# Recognition of a cold shock protein by an antibody Fv

The target was probable cold shock protein A, a small bacterial protein from a family known for binding single-stranded nucleic acids. Its site consisted of exposed aromatic and acidic side chains on β-strands, bordered by a short helix and by lysine-bearing loops.

Target sequence: MTSGTVKWFDSKKGFGFIASDGGGPDVFVDYTEVQGAGFRSLREGQRVEFEVRRAKAGPEARGVRLLLG

Starting Fv: VH: EVQLVQSGAEVKKPGASVKVSCKASGYTDTRDWVHWVRQAPGQGLEWIGGIIPELGYAKYRQKFQGRVTMTADTSTSTVYMELSSLRSEDTAVYYCARFDSDDDDDPFYRYNAVWGQGTLVTVSS VL: DVQVTQSPSSLSASVGDRVTITCRSSQSVNPNLSYNSLSWYLHKPGKAPQLLIYEASKRASGVPDRFSGSGSGTDFTLTISSLQPEDFATYYCMQKLGYLLTFGQGTKVEIK

The predicted pose of the binder on its target:
Amino acid sequence: MTSGTVKWFDSKKGFGFIASDGGGPDVFVDYTEVQGAGFRSLREGQRVEFEVRRAKAGPEARGVRLLLG
Amino acid sequence: EVQLVQSGAEVKKPGASVKVSCKASGYTDTRDWVHWVRQAPGQGLEWIGGIIPELGYAKYRQKFQGRVTMTADTSTSTVYMELSSLRSEDTAVYYCARFDSDDDDDPFYRYNAVWGQGTLVTVSS
Amino acid sequence: DVQVTQSPSSLSASVGDRVTITCRSSQSVNPNLSYNSLSWYLHKPGKAPQLLIYEASKRASGVPDRFSGSGSGTDFTLTISSLQPEDFATYYCMQKLGYLLTFGQGTKVEIK
């Protein structure tokens, strides 16, 4: 599990990028990886926890959830 | 209005590579996907993959993984698709395309699907 | 992976006929999300595909009123209320799921 801050997410396009707390390249997030019922979206500045999968294009987020509080 | 203009037809031998260009004229959102789609003779439309030009971030259909590379040059508003190890079944018309997202907050927004004119790639002995 | 199946694969019709083409997807479409949407295209040899319907039911600019789209969830329909000579073409539905595009196999509409 890694923590980070949503750098940007476009709710119309259904993807964005997370800045990991430990640095390194920004992590791609697709809306299908955002956990929760109903509208799966993120917004800039949200704190999140996720797993990272390494893909040829770069790191990708899995199982993204909001960190409350 | 955005137009996508592709490079000209190519004739290749099996085992070669081809690189097709797709240049946007007009304003485009470089933080959105540019897709590549092909149609072989007598076949339907087949998605190959896409790239986000500003980020150089590309995703490919599994079938093409390892043979396709997509790149972008945002200074010239151009994306490229390179397909290697060509086979006769790669003979097709190759299209680039963009699909705008709906924007409910902009009363002047108009949904647009923009396709390039197509590039015929012929792979023959 | 998303699977999208069109029916029929081909049909023969006369000018003036009502034509219905169906599209079924293995993944539910959410019409409120542009990144999980279904669209319909017309394709003629030598030309780029032409958008007819986006977001399941919205006509693209310049598309005649005889074209309509309907459906929700996994089942979608394109209807041509009165077929015209220029409508003989191959029709594709396409589901967009994030970056992933999936086309139906196409429906060829031929003159009877």

Numbering runs sequentially along each chain. Binder residues are marked heavy or light, and all others belong to the target. Each step made two swaps in the reference, meaning the best design up to that point, and was compared with it. All structures and outcomes here were predicted by computation, and none was checked by experiment.

## The lysine loop and the aromatic strands

The first step combined heavy D32S with light Y35Q. Heavy D32 had rested against target K13, while light Y35 had touched S11, K13, G14 and Y31 and hydrogen-bonded to the R40 backbone. The prediction classed the mutant as affinity-reducing, and the starting design remained the reference. No reliable pose emerged, so weakened packing around the K13 loop was only a possible cause.

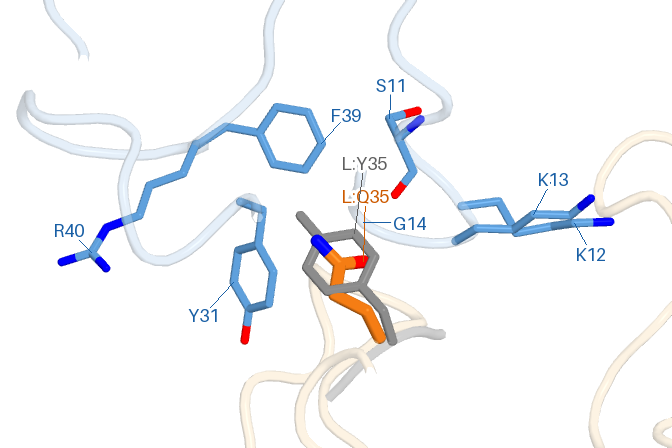
Light Y35Q is shown near target S11, K13, Y31 and R40, with the old side chain gray, the new one orange and target residues blue. Throughout, dashed lines are the polar contacts of just the one model drawn; some don't hold up in repeat predictions, and the text doesn't count them.

The second step made heavy Y57N and heavy S101V. The tyrosine had covered target F17, F28, A57 and E60, with a hydrogen bond to E60, and the serine had leaned on K12. Taken together, the swaps were predicted to bind the target far more tightly, and the variant became the reference. Heavy N57 kept the F28 contact and the E60 bond, whereas heavy V101 found no lasting partner. Heavy K59 gained a salt bridge to target D30, and light Y99 reached T32. The smaller amide may have let neighbouring residues settle closer.

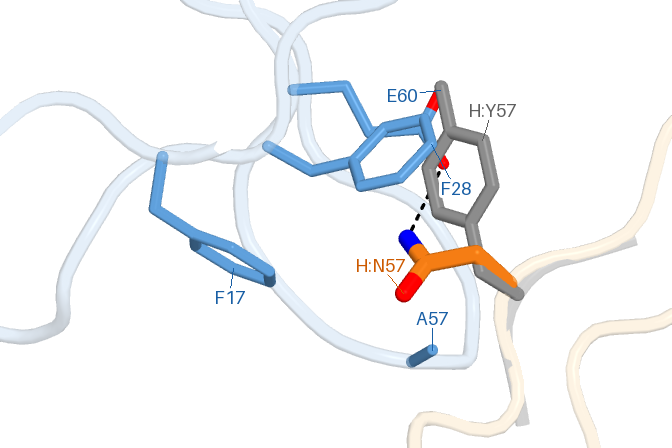
Heavy Y57N is shown with target F17, F28, A57 and E60, the old binder laid onto the new pose.

Next came light Y35D and light K96E. The tyrosine had lain against target S11, G14 and Y31, still bonded to the R40 backbone, and the lysine had only grazed K12. Applied to this binder, the pair was predicted to be severely detrimental and was dropped. The complex could not be modelled with confidence. Acids might seem suited to a lysine-rich loop, but carboxylates are costly to strip of water unless they meet a well-placed partner.

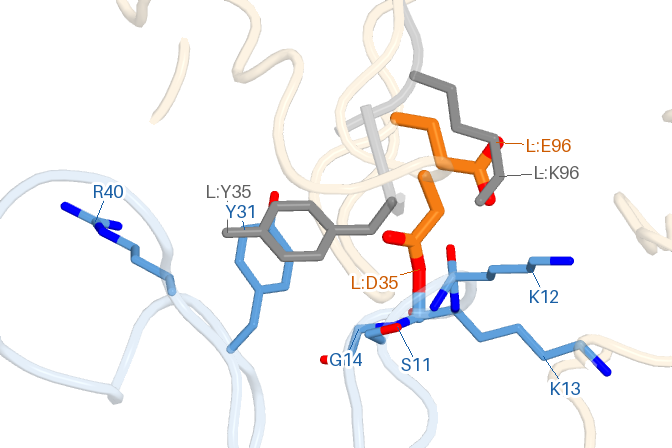
Light Y35D and light K96E are shown beside target S11, K12, Y31 and R40.

Heavy D32F and heavy I52V altered an aspartate that had touched target K13 and an isoleucine that had spanned F15 and F28. On assessment, the modelled binder fell far short of the reference. It had no dependable pose to explain why. Plausibly the phenylalanine crowded K13 while removing a complementary charge, or the shorter valine covered the two rings less well.

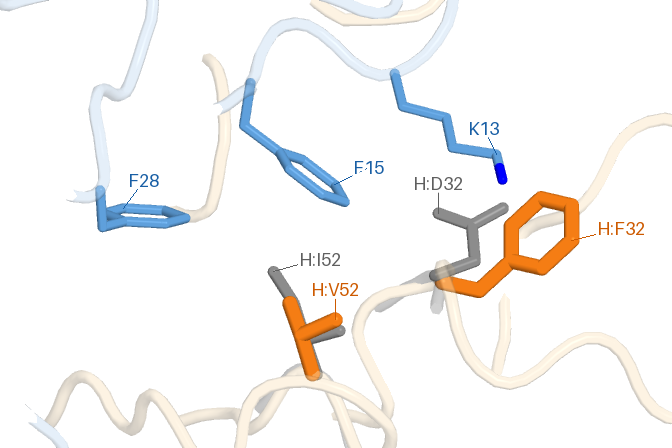
Heavy I52V and heavy D32F are shown with target K13, F15 and F28.

The fifth step paired heavy L55E with light Y35I. The leucine had sat on target F17, and the tyrosine had linked S11, G14 and Y31 with the R40 backbone. This mutant was computed to be strongly affinity-reducing and was set aside. Its placement on the target was uncertain. A charged glutamate was probably a poor partner for F17, although the branched isoleucine could also have contributed.

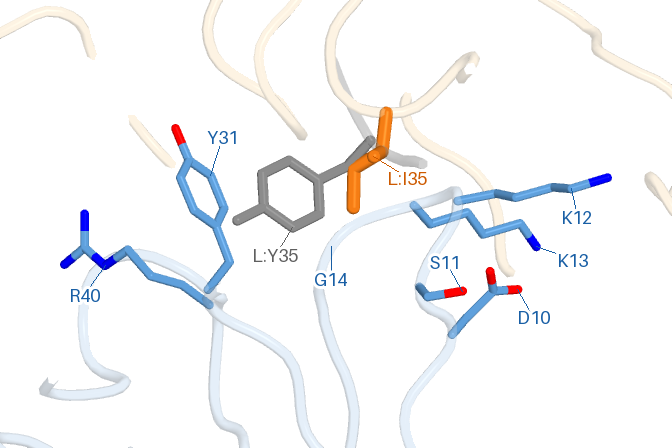
Light Y35I is shown near target S11, G14, Y31 and R40, the variant laid onto the earlier design's pose.

Light Y35S replaced the same tyrosine, now alongside light G98D, where the glycine had just brushed target K13 and Y31. As a pair, these swaps were expected to leave binding much weaker than in the reference, which stayed in place. No trustworthy contacts could be read. One possibility was that the space beside the glycine could not readily accept a charged side chain.

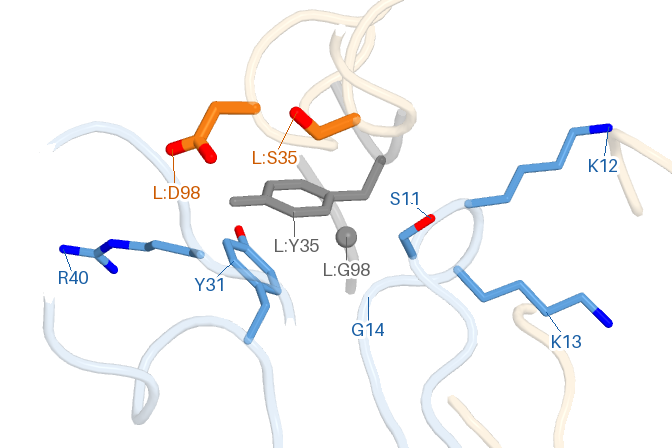
Light Y35S and light G98D are shown with target S11, K13, Y31 and R40.

The seventh step introduced light S34W and light K96E. Both old residues had faced target K12, the serine in contact and the lysine at the edge of reach. In this binder, the combination was predicted to harm binding greatly and was not kept. The pose was again unresolved. Tryptophan may have been too bulky, but the charge reversal, shared with the third step, was an equally fair suspect.

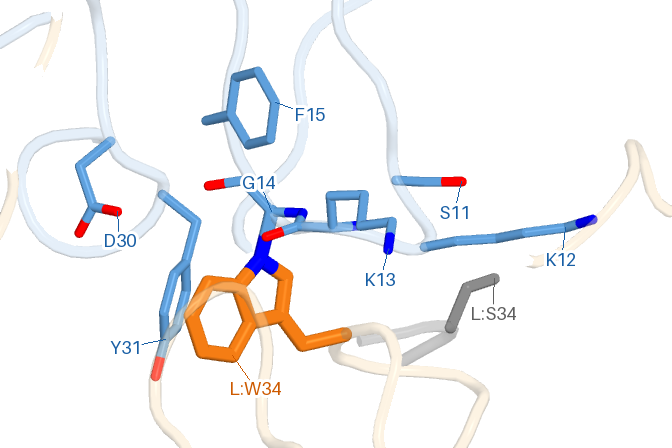
Light S34W is shown near target S11, K12, K13 and Y31.

## The heavy-chain rim and the acidic patch

The eighth step joined heavy D29Y to heavy V101S, which restored the starting serine. The aspartate had formed a salt bridge with target K13, and the valine had made no persistent contact. When assessed, the binder was predicted to outperform the reference and took its place. Heavy Y29 held no stable contact, heavy S101 skimmed K12 and K13, and heavy R31 came to rest on target W8. The salt bridge thus appeared dispensable, and a small adjustment of CDR-H1 may have helped. The result also suggested that the second step had owed little to its valine.

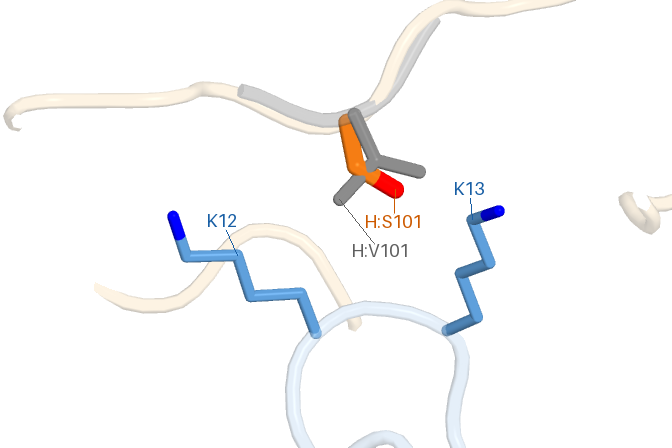
Heavy V101S is shown beside target K12 and K13.

Heavy K59L and heavy S101M followed. The lysine had formed salt bridges with target D30 and E60, while the serine had lightly touched K12 and K13. The predicted class was strongly affinity-reducing, so neither swap was retained. No convincing pose was obtained. Leucine could not have balanced the two carboxylates, which offered a likely explanation, though methionine might also have crowded the lysine loop.

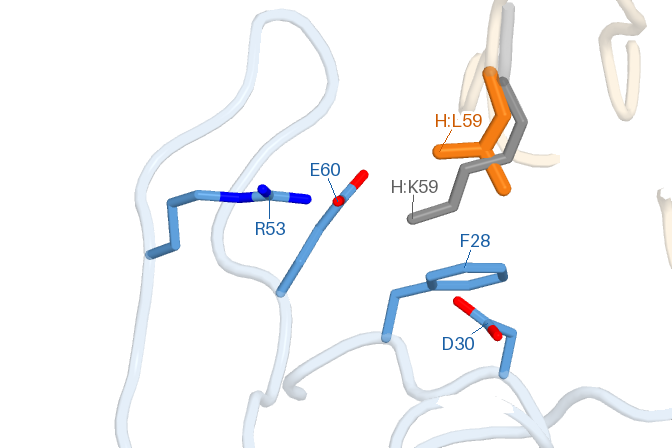
Heavy K59L is shown with target F28, D30, R53 and E60, the variant laid onto the earlier design's pose.

The tenth step made heavy N57I and light L97N. The asparagine had touched target F28 and bonded to E60, and the leucine had met Y31 through packing and a backbone hydrogen bond. Taken as a whole, the variant was expected to bind about as tightly as the reference, which was kept. Heavy I57 lay on F17 and F28, light N97 hydrogen-bonded to Y31, and light Y35 added K13 and G14. However, heavy W33 left F28, heavy L55 left F15, and heavy K59 lost its bridge to D30. The gains and losses seemed to cancel.

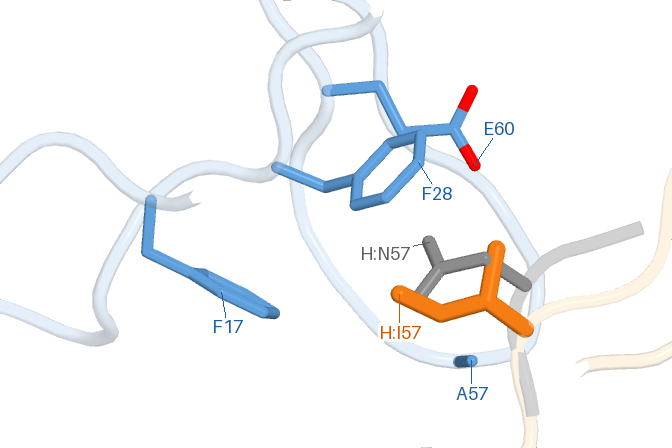
Heavy N57I is shown with target F17, F28, A57 and E60.

Heavy N57I was then combined with light Y35F. The asparagine had engaged F28 and E60 as before, and the tyrosine had touched target S11 and Y31 while bonding to the R40 backbone. Applied to the reference, the pair was predicted to be detrimental and was discarded. Light F35 spread across S11 to G14, Y31 and F39 but lacked the R40 bond. Heavy I57 reached only F28, and the heavy-chain losses of the previous step recurred. Broader packing apparently did not repay the missing polar interactions.

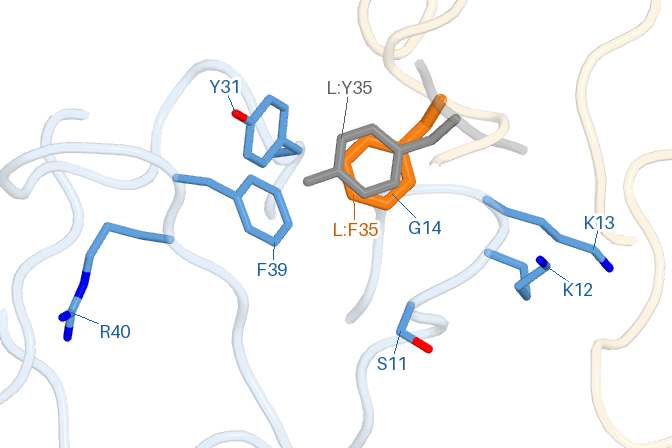
Light Y35F is shown among target S11, K12, Y31, F39 and R40.

## CDR-H2 and the edges of the aromatic face

The twelfth step brought heavy L55V together with light G98K. The leucine had covered target F15 and F17, and the glycine had scarcely reached Y31. In the computed assessment, the binder greatly underperformed the reference and was dropped. Heavy V55 retained only F17. Light K98 bonded to the S11 backbone and pressed against G14, Y31 and F39, while heavy W33 lost F28 and light Y99 lost T32. The lysine may have made its contacts at the expense of established ones, just as valine thinned the cover over the strands.

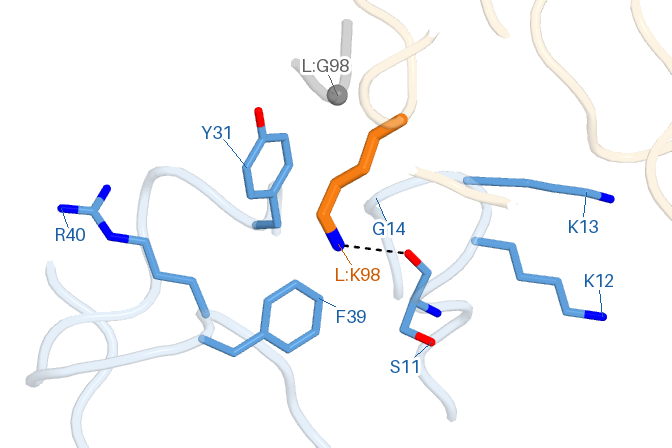
Light G98K is shown with target S11, G14, Y31 and F39.

Heavy R31K and heavy I52F came next. The arginine had lain on target W8 and F15, with a backbone hydrogen bond to K13, and the isoleucine had bridged F15 and F28. With both swaps, the variant was predicted to bind far less tightly, leaving the reference unchanged. The pose shifted: heavy K31 kept only the backbone bond, and heavy F52 touched K13 and F15. Despite some new contacts elsewhere, heavy D32 lost K13, heavy W33 lost F28, and heavy N57 lost its E60 bond. The larger ring probably pushed the heavy chain away from F28.

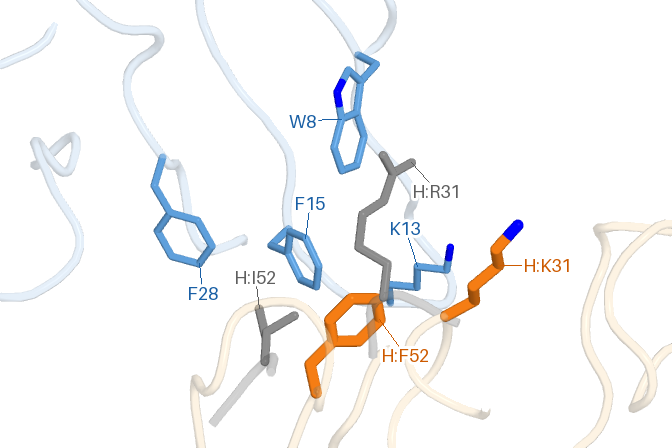
Heavy I52F and heavy R31K are shown with target W8, K13, F15 and F28.

The fourteenth step made heavy R31M and light S34D. The arginine had engaged target W8, F15 and K13, and the serine had hydrogen-bonded to the K12 backbone. For this binder, the pair was predicted to be beneficial, and it was carried into a new reference. Heavy M31 kept just the backbone bond to K13, and light D34 rested against K12. Light K96 gained a bond to the K12 backbone, light L97 reached F39, and light Y99 exchanged packing on T32 for a hydrogen bond to D30. Less positive charge near the target's lysines may have helped, although no new salt bridge appeared.

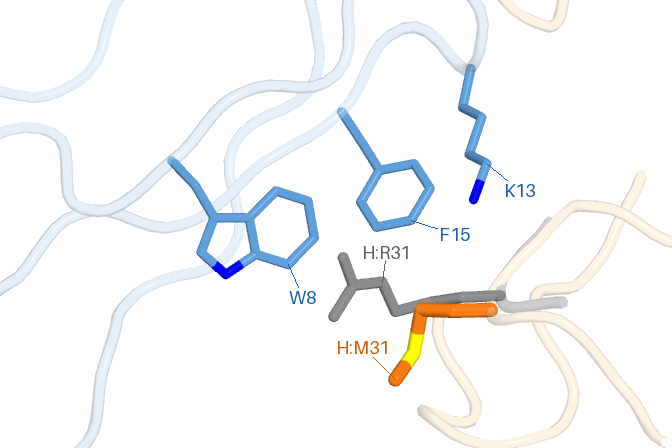
Heavy R31M is shown beside target W8, K13 and F15.

## The light-chain loops and the short helix

Light D34R and light Y99L changed the aspartate beside target K12 and a tyrosine that had hydrogen-bonded to D30 and T32 while contacting D30 and Y31. The prediction classed this mutant as strongly affinity-reducing, and it was not adopted. Light R34 put a positive charge next to K12, and light L99 kept only packing against D30. Heavy K59 traded E60 for E33, and light Y35 and light L97 both left F39. Repulsion and lost hydrogen bonds were each plausible causes.

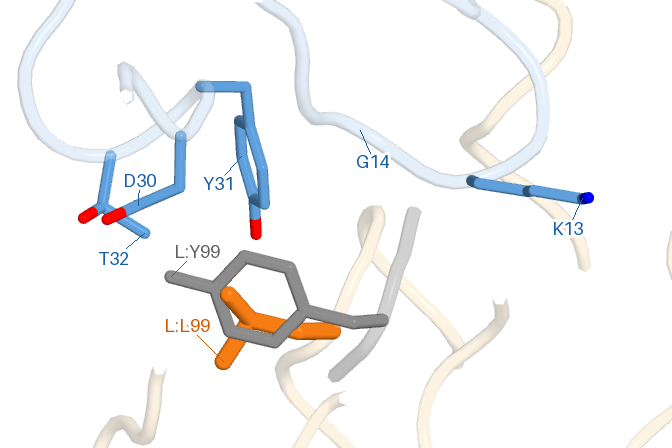
Light Y99L is shown with target D30, Y31 and T32.

The sixteenth step combined light Y35N with light G98N. The tyrosine had now been lying on target S11, K12 and F39, and the glycine had faintly touched S11 to G14, Y31 and F39. Together, the swaps were expected to weaken binding greatly, so the reference stood. Light N35 retained only F39, and light N98 merely grazed Y31. Some contacts formed elsewhere, but heavy T30 lost its bond to K13, heavy W33 left F28, and heavy K59 lost its E60 bridge. A side chain in the glycine's close surroundings may have disturbed the seating of both chains.

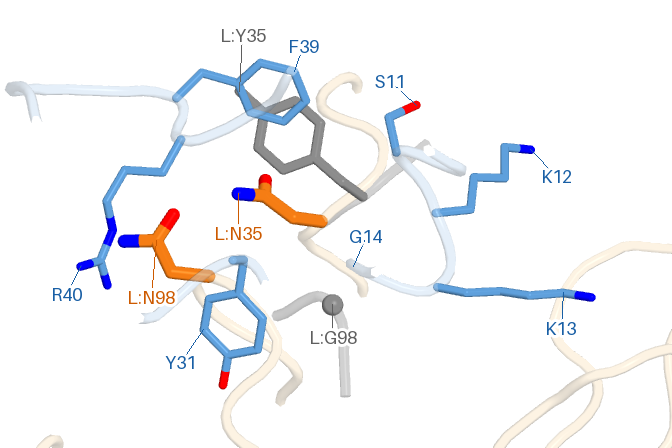
Light Y35N and light G98N are shown among target S11, K12, Y31 and F39.

Heavy I52L and light Y35L replaced the isoleucine over target F15 and F28 and the tyrosine against S11, K12 and F39. Applied here, the two leucines were predicted to be highly detrimental and were rejected. Heavy L52 still touched both rings, while light L35 contacted S11 and Y31 and made a backbone-to-backbone bond with S11. Heavy D102 gained a backbone bond to K12, and light L100 lost Y31. These modest changes did not explain so large a decline.

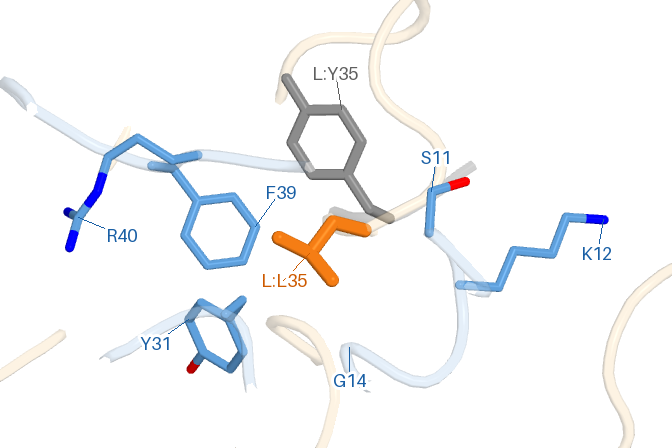
Light Y35L is shown near target S11, K12, Y31 and F39.

The eighteenth step paired heavy L55F with light Y35A. The leucine had rested on target F15 and F17, and the tyrosine on S11, K12 and F39. Once assessed, the modelled binder performed much like the reference and did not replace it. Heavy F55 added W8 to its partners, light A35 kept only F39, and heavy K59 lost its bridge to E60. Wider aromatic packing may have offset the missing tyrosine, or alanine may simply have been easy to accommodate.

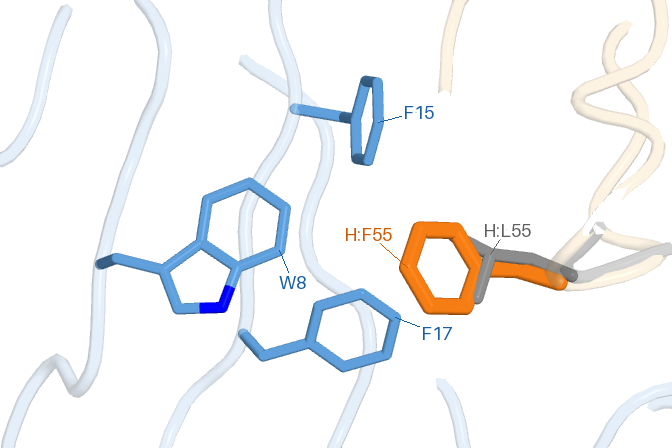
Heavy L55F is shown with target W8, F15 and F17.

## The whole interface

The best design overall was the reference from the fourteenth step, which differed from the start by heavy D29Y, heavy R31M, heavy Y57N and light S34D. It ranked far above the start in the predictions, and its interface was modelled with confidence.

Final Fv: VH: EVQLVQSGAEVKKPGASVKVSCKASGYTYTMDWVHWVRQAPGQGLEWIGGIIPELGNAKYRQKFQGRVTMTADTSTSTVYMELSSLRSEDTAVYYCARFDSDDDDDPFYRYNAVWGQGTLVTVSS VL: DVQVTQSPSSLSASVGDRVTITCRSSQSVNPNLDYNSLSWYLHKPGKAPQLLIYEASKRASGVPDRFSGSGSGTDFTLTISSLQPEDFATYYCMQKLGYLLTFGQGTKVEIK

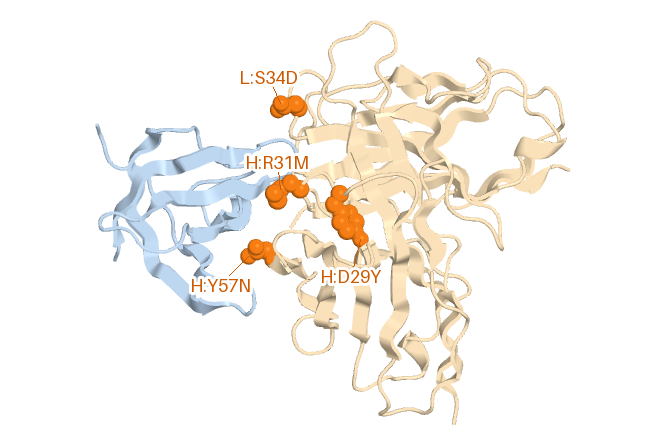
The whole final complex is shown with the target pale blue, the binder pale orange and the side chains that differ from the start as orange spheres.

Because every swap came with another, the preferences at single positions remained inferences. Over target F15, F17 and F28, the predictions favored a fitted hydrophobic cover made of heavy W33, heavy I52 and a leucine or phenylalanine at heavy 55. Beside it they favored a compact asparagine at heavy 57, touching F28 and bonding to E60, and a lysine at heavy 59 between D30 and E60.

At the lysine loop, the favored arrangement used backbone hydrogen bonds and aspartates at heavy 32 and light 34, with no apparent need for charge at heavy 29 or heavy 31. Around the helix, light L97 and light L100 lay against target Y31, light Y99 offered hydrogen bonds to D30 and T32, and light G98 left room. Tyrosine was the best-supported choice at light 35, although alanine was tolerated alongside heavy L55F.

The predictions disfavored variants that reshaped heavy I52, shortened or charged heavy L55, removed heavy D32 or heavy K59, or gave light G98 a side chain. The same held for those with a bulky or positive residue at light 34, a leucine at light 99, or an acid at light 35 or light 96. Even beside a lysine-rich loop, negative charge appeared useful only at particular positions.